# Nanobody mutations against a bacterial SirA-like domain-containing protein

The target is a bacterial SirA-like domain-containing protein.

Target sequence: MHDASTPVQNLAPDEVFDVRGETCPFPAMYSQRKLKKLPAGRVIEILIDHPPAAEETVPGICAEKNWPYHSVKEDGYWRIKVFKTHP

Starting nanobody, numbered sequentially along the chain: QVQLQESGGGLVQAGGSLRLSCAASGNITDDMFLGWYRQAPGKEREFVAGIYDTVINYADSVKGRFTISRDNAKNTVYLQMNSLKPEDTAVYYCAAVNLLTREEYWGQGTQVTVSS

Here is the predicted structure of the unmutated complex.
């Protein structure tokens, strides 16, 4: 169980979810479905090489739900850590 | 197994409208994306519109002209196509994708032809 007061970038992810290599619209769709089904209290790291999904969709969901997240741009993809603090 | 059956295609003049239907049967779960793709002669298949849960996405080329909708009681997805242009001419395919397993199901396609 993760401490909600710890910054998300410092939390170890419970799983890594890789949607790189998928074509539009599936990086966004797979990520959205995965986040919906993820149990509250879990930390997931999502790997995305599709800019709209990485820059808009996943951050937008997290902002709407008030779930902490941290995005790191790698060479050719994003690594986005999400702490699903509540449903 | 999921089976998809498209209908509603045909010949229409530019500026006209058509409504495509995709009847889905089999094991449809709440993990399923349902959507429309199209393929014009000599071109790659491209995404048109899709729906998962309450989220709808459109290709930029059809925004404002096409509307996707779903009738959950009939397991049917519709594509209302308005203000049709000759460049909309293509075979339109219904697709279902299990977002958990990534398994894909495709219909046989329905031809839409828009004449000038």
């Amino acid at each position: 169980m993760h401490d909600a007061s710890t910054p998300v970038q410092n939390l170890a992810p419970d799983e890594v979810f890789d949607v790189r290599g998928e074509t539009c619209p599936f990086p966004a769709m797979y990520s959205q479905r995965k986040l919906k089904k993820l149990p509250a209290g879990r930390v997931i790291e999502i790997l995305i090489d599709h800019p709209p999904a990485a820059e808009e969709t996943v951050p937008g969901i997290c902002a709407e739900k008030n779930w902490p997240y941290h995005s790191v741009k790698e060479d050719g993809y994003w690594r986005i850590k999400v702490f699903k603090t509540h449903p | 197994q999921v089976q998809l059956q498209e209908s509603g295609g045909g010949l229409v003049q530019a500026g006209g409208s058509l409504r495509l239907s995709c009847a889905a049967s089999g094991n449809i779960t709440d993990d399923m994306f349902l959507g429309w793709y199209r393929q014009a002669p000599g071109k790659e298949r491209e995404f048109v519109a899709g729906i998962y849960d309450t989220v709808i996405n459109y290709a930029d080329s059809v925004k404002g002209r096409f509307t996707i909708s779903r009738d959950n009681a009939k397991n049917t997805v519709y594509l209302q196509m308005n203000s049709l242009k000759p460049e909309d001419t293509a075979v339109y395919y219904c697709a279902a994708v299990n977002l958990l397993t990534r398994e894909e199901y495709w219909g046989q396609g329905t031809q839409v032809t828009v004449s000038s």

All structures and binding outcomes described here are computed predictions, and none comes from an experiment.

## N57E

The CDR2 mutant N57E is predicted to bind far better than the starting nanobody, which cannot be placed reliably on the target. Glu57 lies against target Pro25, Ala28 and Met29 and hydrogen-bonds to target Thr57. The longer side chain probably helps by spanning this nonpolar patch while its carboxylate reaches a polar partner. This mutant becomes the parent sequence.

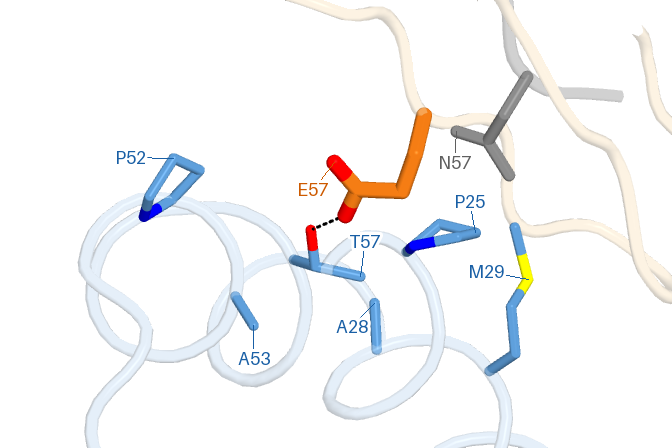
N57E near target Pro25, Ala28, Met29 and Thr57, with the old side chain in gray, the new one in orange and target residues in blue. Each close-up shows one of several predicted models, with close polar atoms joined by dashes; the discussion ignores those that don't recur across predictions.

## D53Y/R102L

Pairing D53Y in CDR2 with R102L in CDR3 makes predicted binding far worse. In the parent sequence, Asp53 hydrogen-bonds to target Gln32 and forms a salt bridge with target Lys36, while Arg102 hydrogen-bonds to target Tyr30. The mutant has no dependable binding mode. Losing these polar interactions is a plausible cause, although neither mutation can be blamed individually.

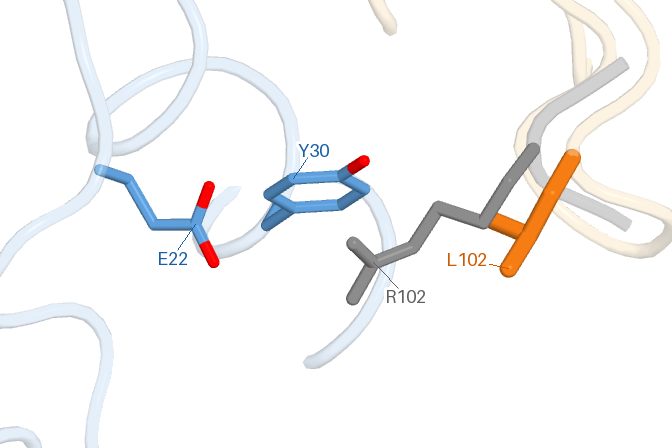
R102L near target Glu22 and Tyr30, with the mutant laid onto the pose of the parent sequence.

## Y52K

With Y52K in CDR2, the nanobody is predicted to bind much worse. Tyr52 rests against target Met29, Gln32 and Arg33, and no clear complex emerges once it is replaced. Lysine lacks the ring's broad surface and may also be repelled by target Arg33.

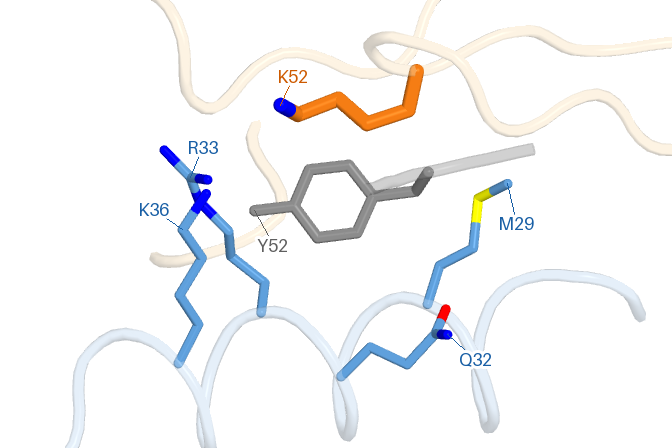
Y52K beside target Met29, Gln32, Arg33 and Lys36.

## F33A/E57F

The double mutant F33A/E57F is predicted to bind worse than the parent sequence. Phe33 in CDR1 covers target Pro25, Phe26 and Met29, of which alanine reaches only Met29. Phe57 keeps the nonpolar contacts of Glu57 but cannot hydrogen-bond to target Thr57. Binder Asp53 and Thr54 also lose their hydrogen bonds to target Gln32, and binder Tyr52 leaves target Met29. Either mutation, or both, could be responsible.

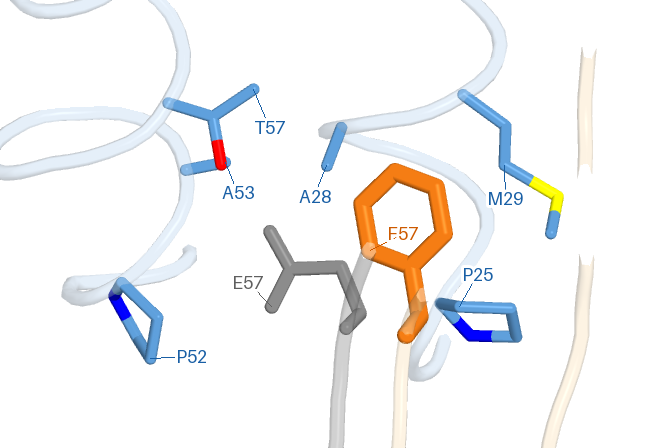
E57F with target Pro25, Ala28, Met29 and Thr57.

## R102W

Predicted binding is far worse for the CDR3 mutant R102W. Arg102 both touches and hydrogen-bonds to target Tyr30, whereas the tryptophan version finds no convincing position on the target. This site appears to suit a flexible, positively charged side chain better than a rigid ring.

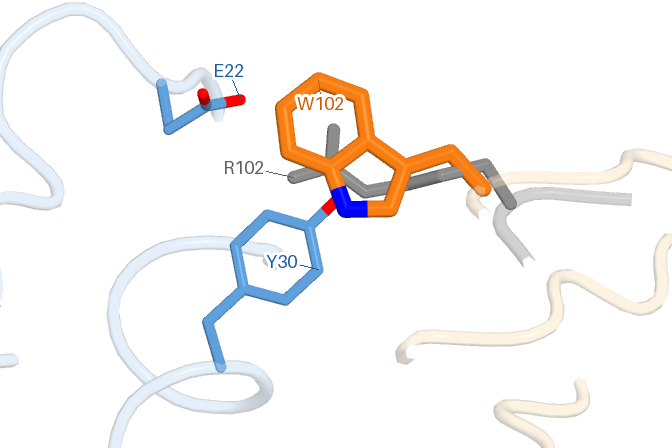
R102W next to target Glu22 and Tyr30.

## L99W

L99W, also in CDR3, is predicted to bind much worse. Leu99 sits among target Phe26, Met29, Tyr30 and Arg33, and with tryptophan the arrangement of the complex becomes uncertain. Both side chains are hydrophobic, so the likely problem is that the indole is too bulky for this space.

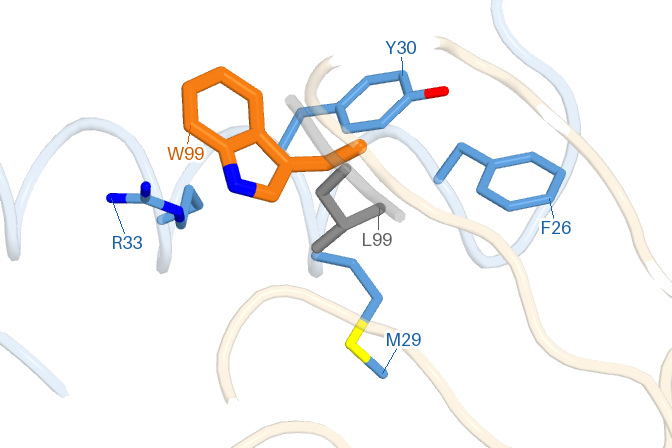
L99W among target Phe26, Met29, Tyr30 and Arg33.

## T54F

The CDR2 mutation T54F yields a nanobody predicted to bind far better. Thr54 offers only a hydrogen bond to target Gln32, while Phe54 lies across target Gln32, Ile61, Glu64 and Lys65. Covering the isoleucine and the aliphatic stems of its polar neighbours seems to outweigh losing both that bond and the contact between binder Val55 and target Thr57. T54F joins N57E in the parent sequence.

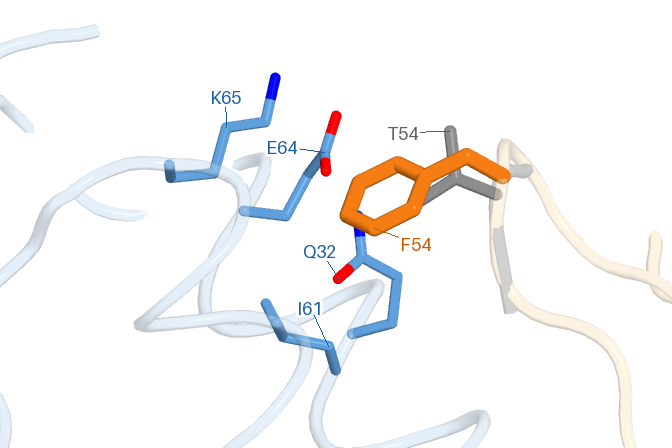
T54F with target Gln32, Ile61, Glu64 and Lys65.

## Y52Q/L99S

Together, Y52Q and L99S leave predicted binding far worse. Binder Tyr52 and Leu99 share target Met29 and Arg33 as partners, and the mutant lacks a well-defined pose. The smaller polar side chains presumably cover this helix poorly, though their separate effects are unresolved.

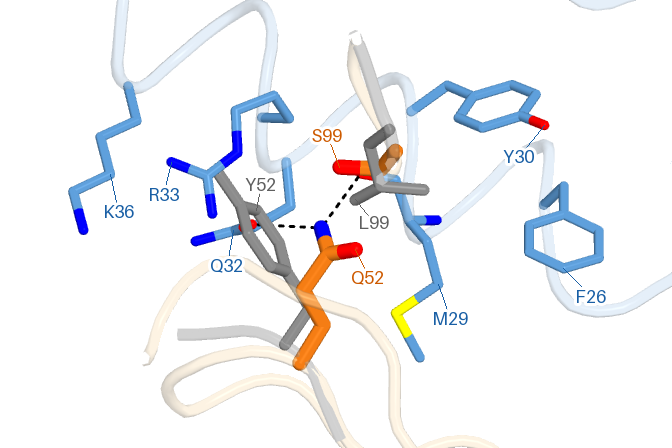
Y52Q/L99S alongside target Phe26, Met29, Tyr30, Gln32 and Arg33.

## E57N

E57N restores the starting residue and is predicted to bind much worse. Without Glu57 lying on target Pro25, Ala28 and Met29 and bonding to target Thr57, the nanobody again has no reliable placement. Binder Phe54 apparently cannot make up for the missing glutamate.

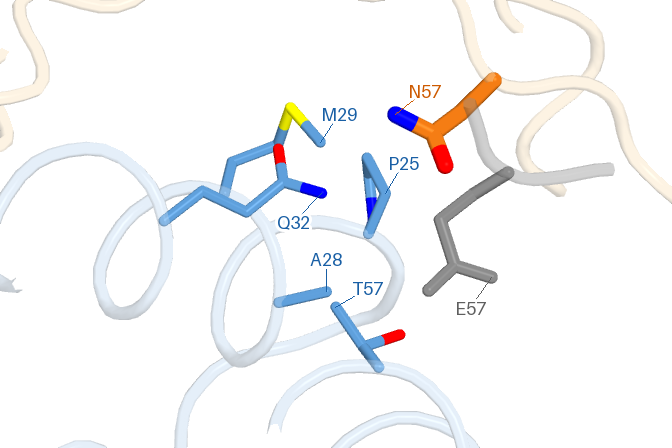
E57N near target Pro25, Ala28, Met29 and Thr57.

## D30E

The CDR1 mutant D30E is predicted to bind about as well as the parent sequence. Either acid forms a salt bridge with target Lys37, whose flexibility probably absorbs the difference in length. The parent sequence keeps Asp30.

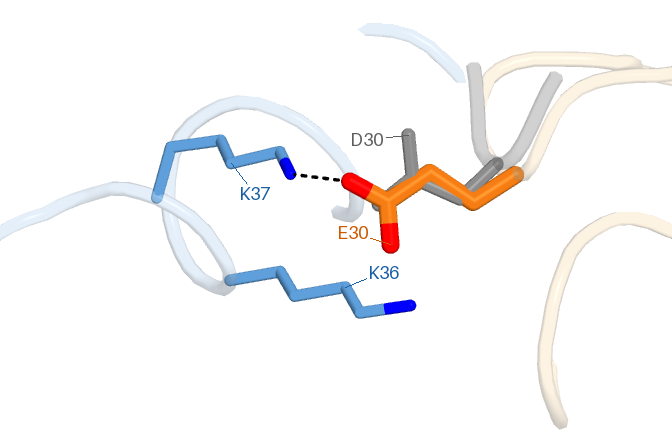
D30E beside target Lys36 and Lys37.

## L100S

Predicted binding is essentially unchanged by L100S in CDR3. Leu100 leans on target Arg33, which serine only grazes, suggesting that this contact contributes little. The mutation is not carried forward.

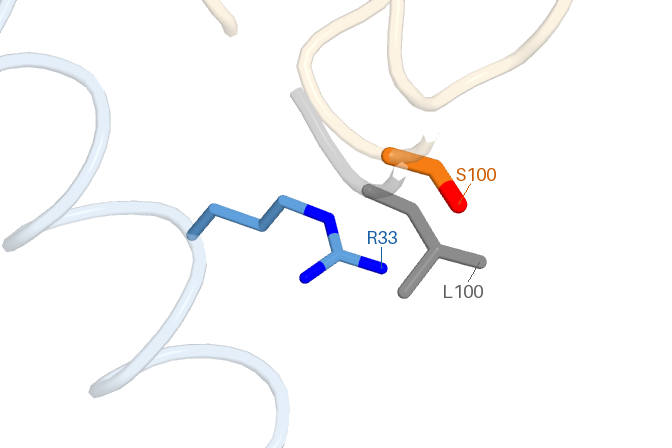
L100S next to target Arg33.

## N98D

N98D in CDR3 makes no appreciable difference to predicted binding. Neither asparagine nor aspartate stays in contact with the target, which may be why the added charge is tolerated. Asn98 is retained.

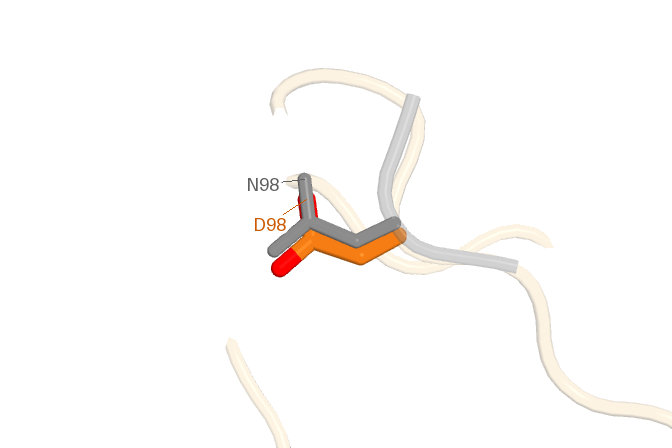
N98D, with no target residue close enough to be drawn.

## V55H

The nanobody carrying V55H in CDR2 is predicted to bind far worse. Val55 fits against target Met29, Gln32 and Ile61. Histidine gains a hydrogen bond to that glutamine but gives up the hydrophobic partners. In addition, binder Asp53 loses its bond to target Gln32, and binder Phe54 leaves target Gln32 and Ile61. The larger, more polar ring seems to unsettle the surrounding loop.

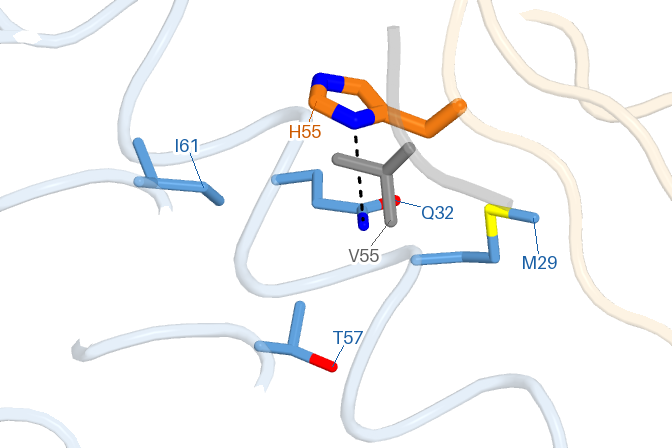
V55H with target Met29, Gln32, Thr57 and Ile61.

## D53Y

On its own, D53Y is predicted to bind much worse. Asp53 hydrogen-bonds to target Gln32, whereas tyrosine touches and hydrogen-bonds to target Lys36. Binder Phe54 loses contact with target Gln32, Glu64 and Lys65. That loss may explain why gains elsewhere, between binder Val55 and target Thr57 and between binder Arg102 and target Tyr30, do not compensate.

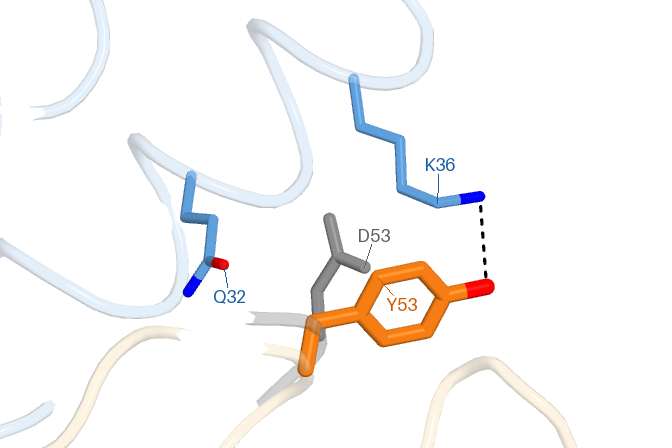
D53Y near target Gln32 and Lys36.

## M32I/G50A

Combining M32I in CDR1 with G50A in CDR2 gives better predicted binding. Binder position 32 has no lasting target contact with either side chain. Gly50 only brushes target Met29, while Ala50 rests on target Pro25. The added methyl may fill a small gap, but an indirect effect of Ile32 is also possible, so the gain belongs to the pair. Both mutations enter the parent sequence.

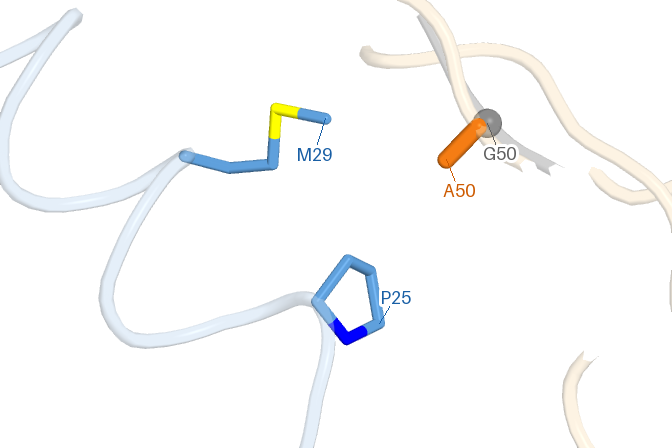
G50A beside target Pro25 and Met29.

## D53I

D53I is predicted to bind far worse than the updated parent sequence. Here Asp53 hydrogen-bonds to target Gln32 and forms a salt bridge with target Lys36; isoleucine merely touches the lysine. The backbones of binder Phe54 and Val55 gain hydrogen bonds to target Gln32, and Phe54 trades target Glu64 for Lys36. Meanwhile, binder Asp30 loses its salt bridge to target Lys37, and binder Ala50 leaves target Pro25. The aspartate's polar interactions probably help align the wider interface.

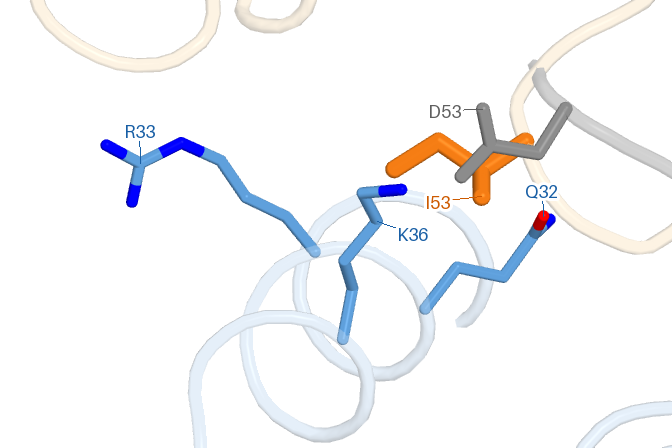
D53I with target Gln32, Arg33 and Lys36.

## A50P/I51R

Predicted binding becomes much worse with the adjacent CDR2 mutations A50P/I51R. Pro50 keeps the contact with target Pro25 and adds target Met29, which position 51 only skims as either isoleucine or arginine. Binder Phe33 and Tyr52, however, lose target Pro25 and Met29, respectively. The salt bridge from binder Lys63 to target Glu56 also disappears, while one forms from binder Asp31 to target Lys37. Either mutation might distort the start of CDR2, and neither is kept.

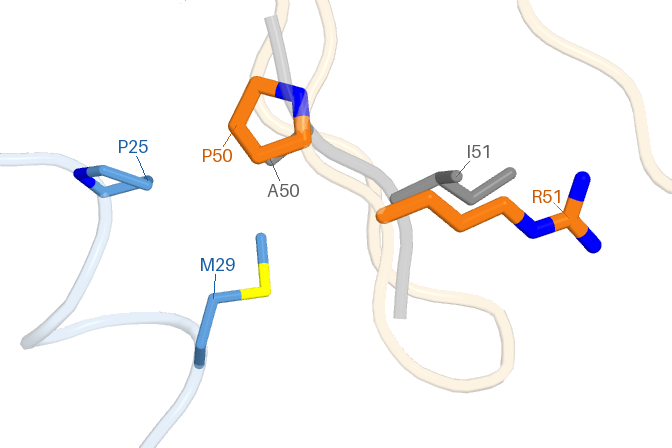
A50P/I51R near target Pro25 and Met29.

## Final design: M32I/G50A/T54F/N57E

The best design overall carries M32I/G50A/T54F/N57E. It is predicted to bind far better than the starting nanobody, and its interface is modelled with confidence.

Final sequence: QVQLQESGGGLVQAGGSLRLSCAASGNITDDIFLGWYRQAPGKEREFVAAIYDFVIEYADSVKGRFTISRDNAKNTVYLQMNSLKPEDTAVYYCAAVNLLTREEYWGQGTQVTVSS

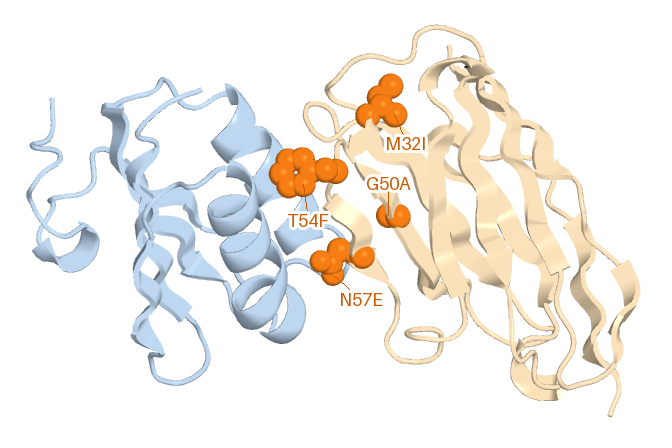
The whole final complex, with the target in pale blue, the binder in pale orange and side chains that differ from the start as orange spheres.

## What the predictions favor

The predictions favor a binder that covers the target's Pro25, Phe26 and Met29 patch and the adjoining helix face with closely fitting hydrophobic side chains. Binder Phe33, Tyr52 and Leu99 supply much of this cover, supported by framework Phe47, Ala50 and Val97. The largest predicted gains come from glutamate at binder position 57, which combines nonpolar contact with a hydrogen bond to target Thr57, and phenylalanine at 54, which reaches target Ile61, Glu64 and Lys65. A compact, nonpolar valine suits binder position 55.

Around this core, the models favor complementary charges. Binder Asp53 pairs with target Gln32 and Lys36, and binder Arg102 with target Tyr30 and, in the final complex, Glu22. Binder Asp30, Asp31 and Lys63 add salt bridges to target Lys37, Arg33 and Glu56, respectively. Binder position 30 accepts either acid, and positions 98 and 100 tolerate the polar replacements tried.

The predictions argue against lysine at binder position 52, tyrosine or isoleucine at 53, histidine at 55, asparagine at 57 and tryptophan at 99 or 102, as well as the A50P/I51R pair. They also suggest judging a new contact by what happens around it, since an added hydrogen bond can come with worse predicted binding when neighbouring residues lose their fit.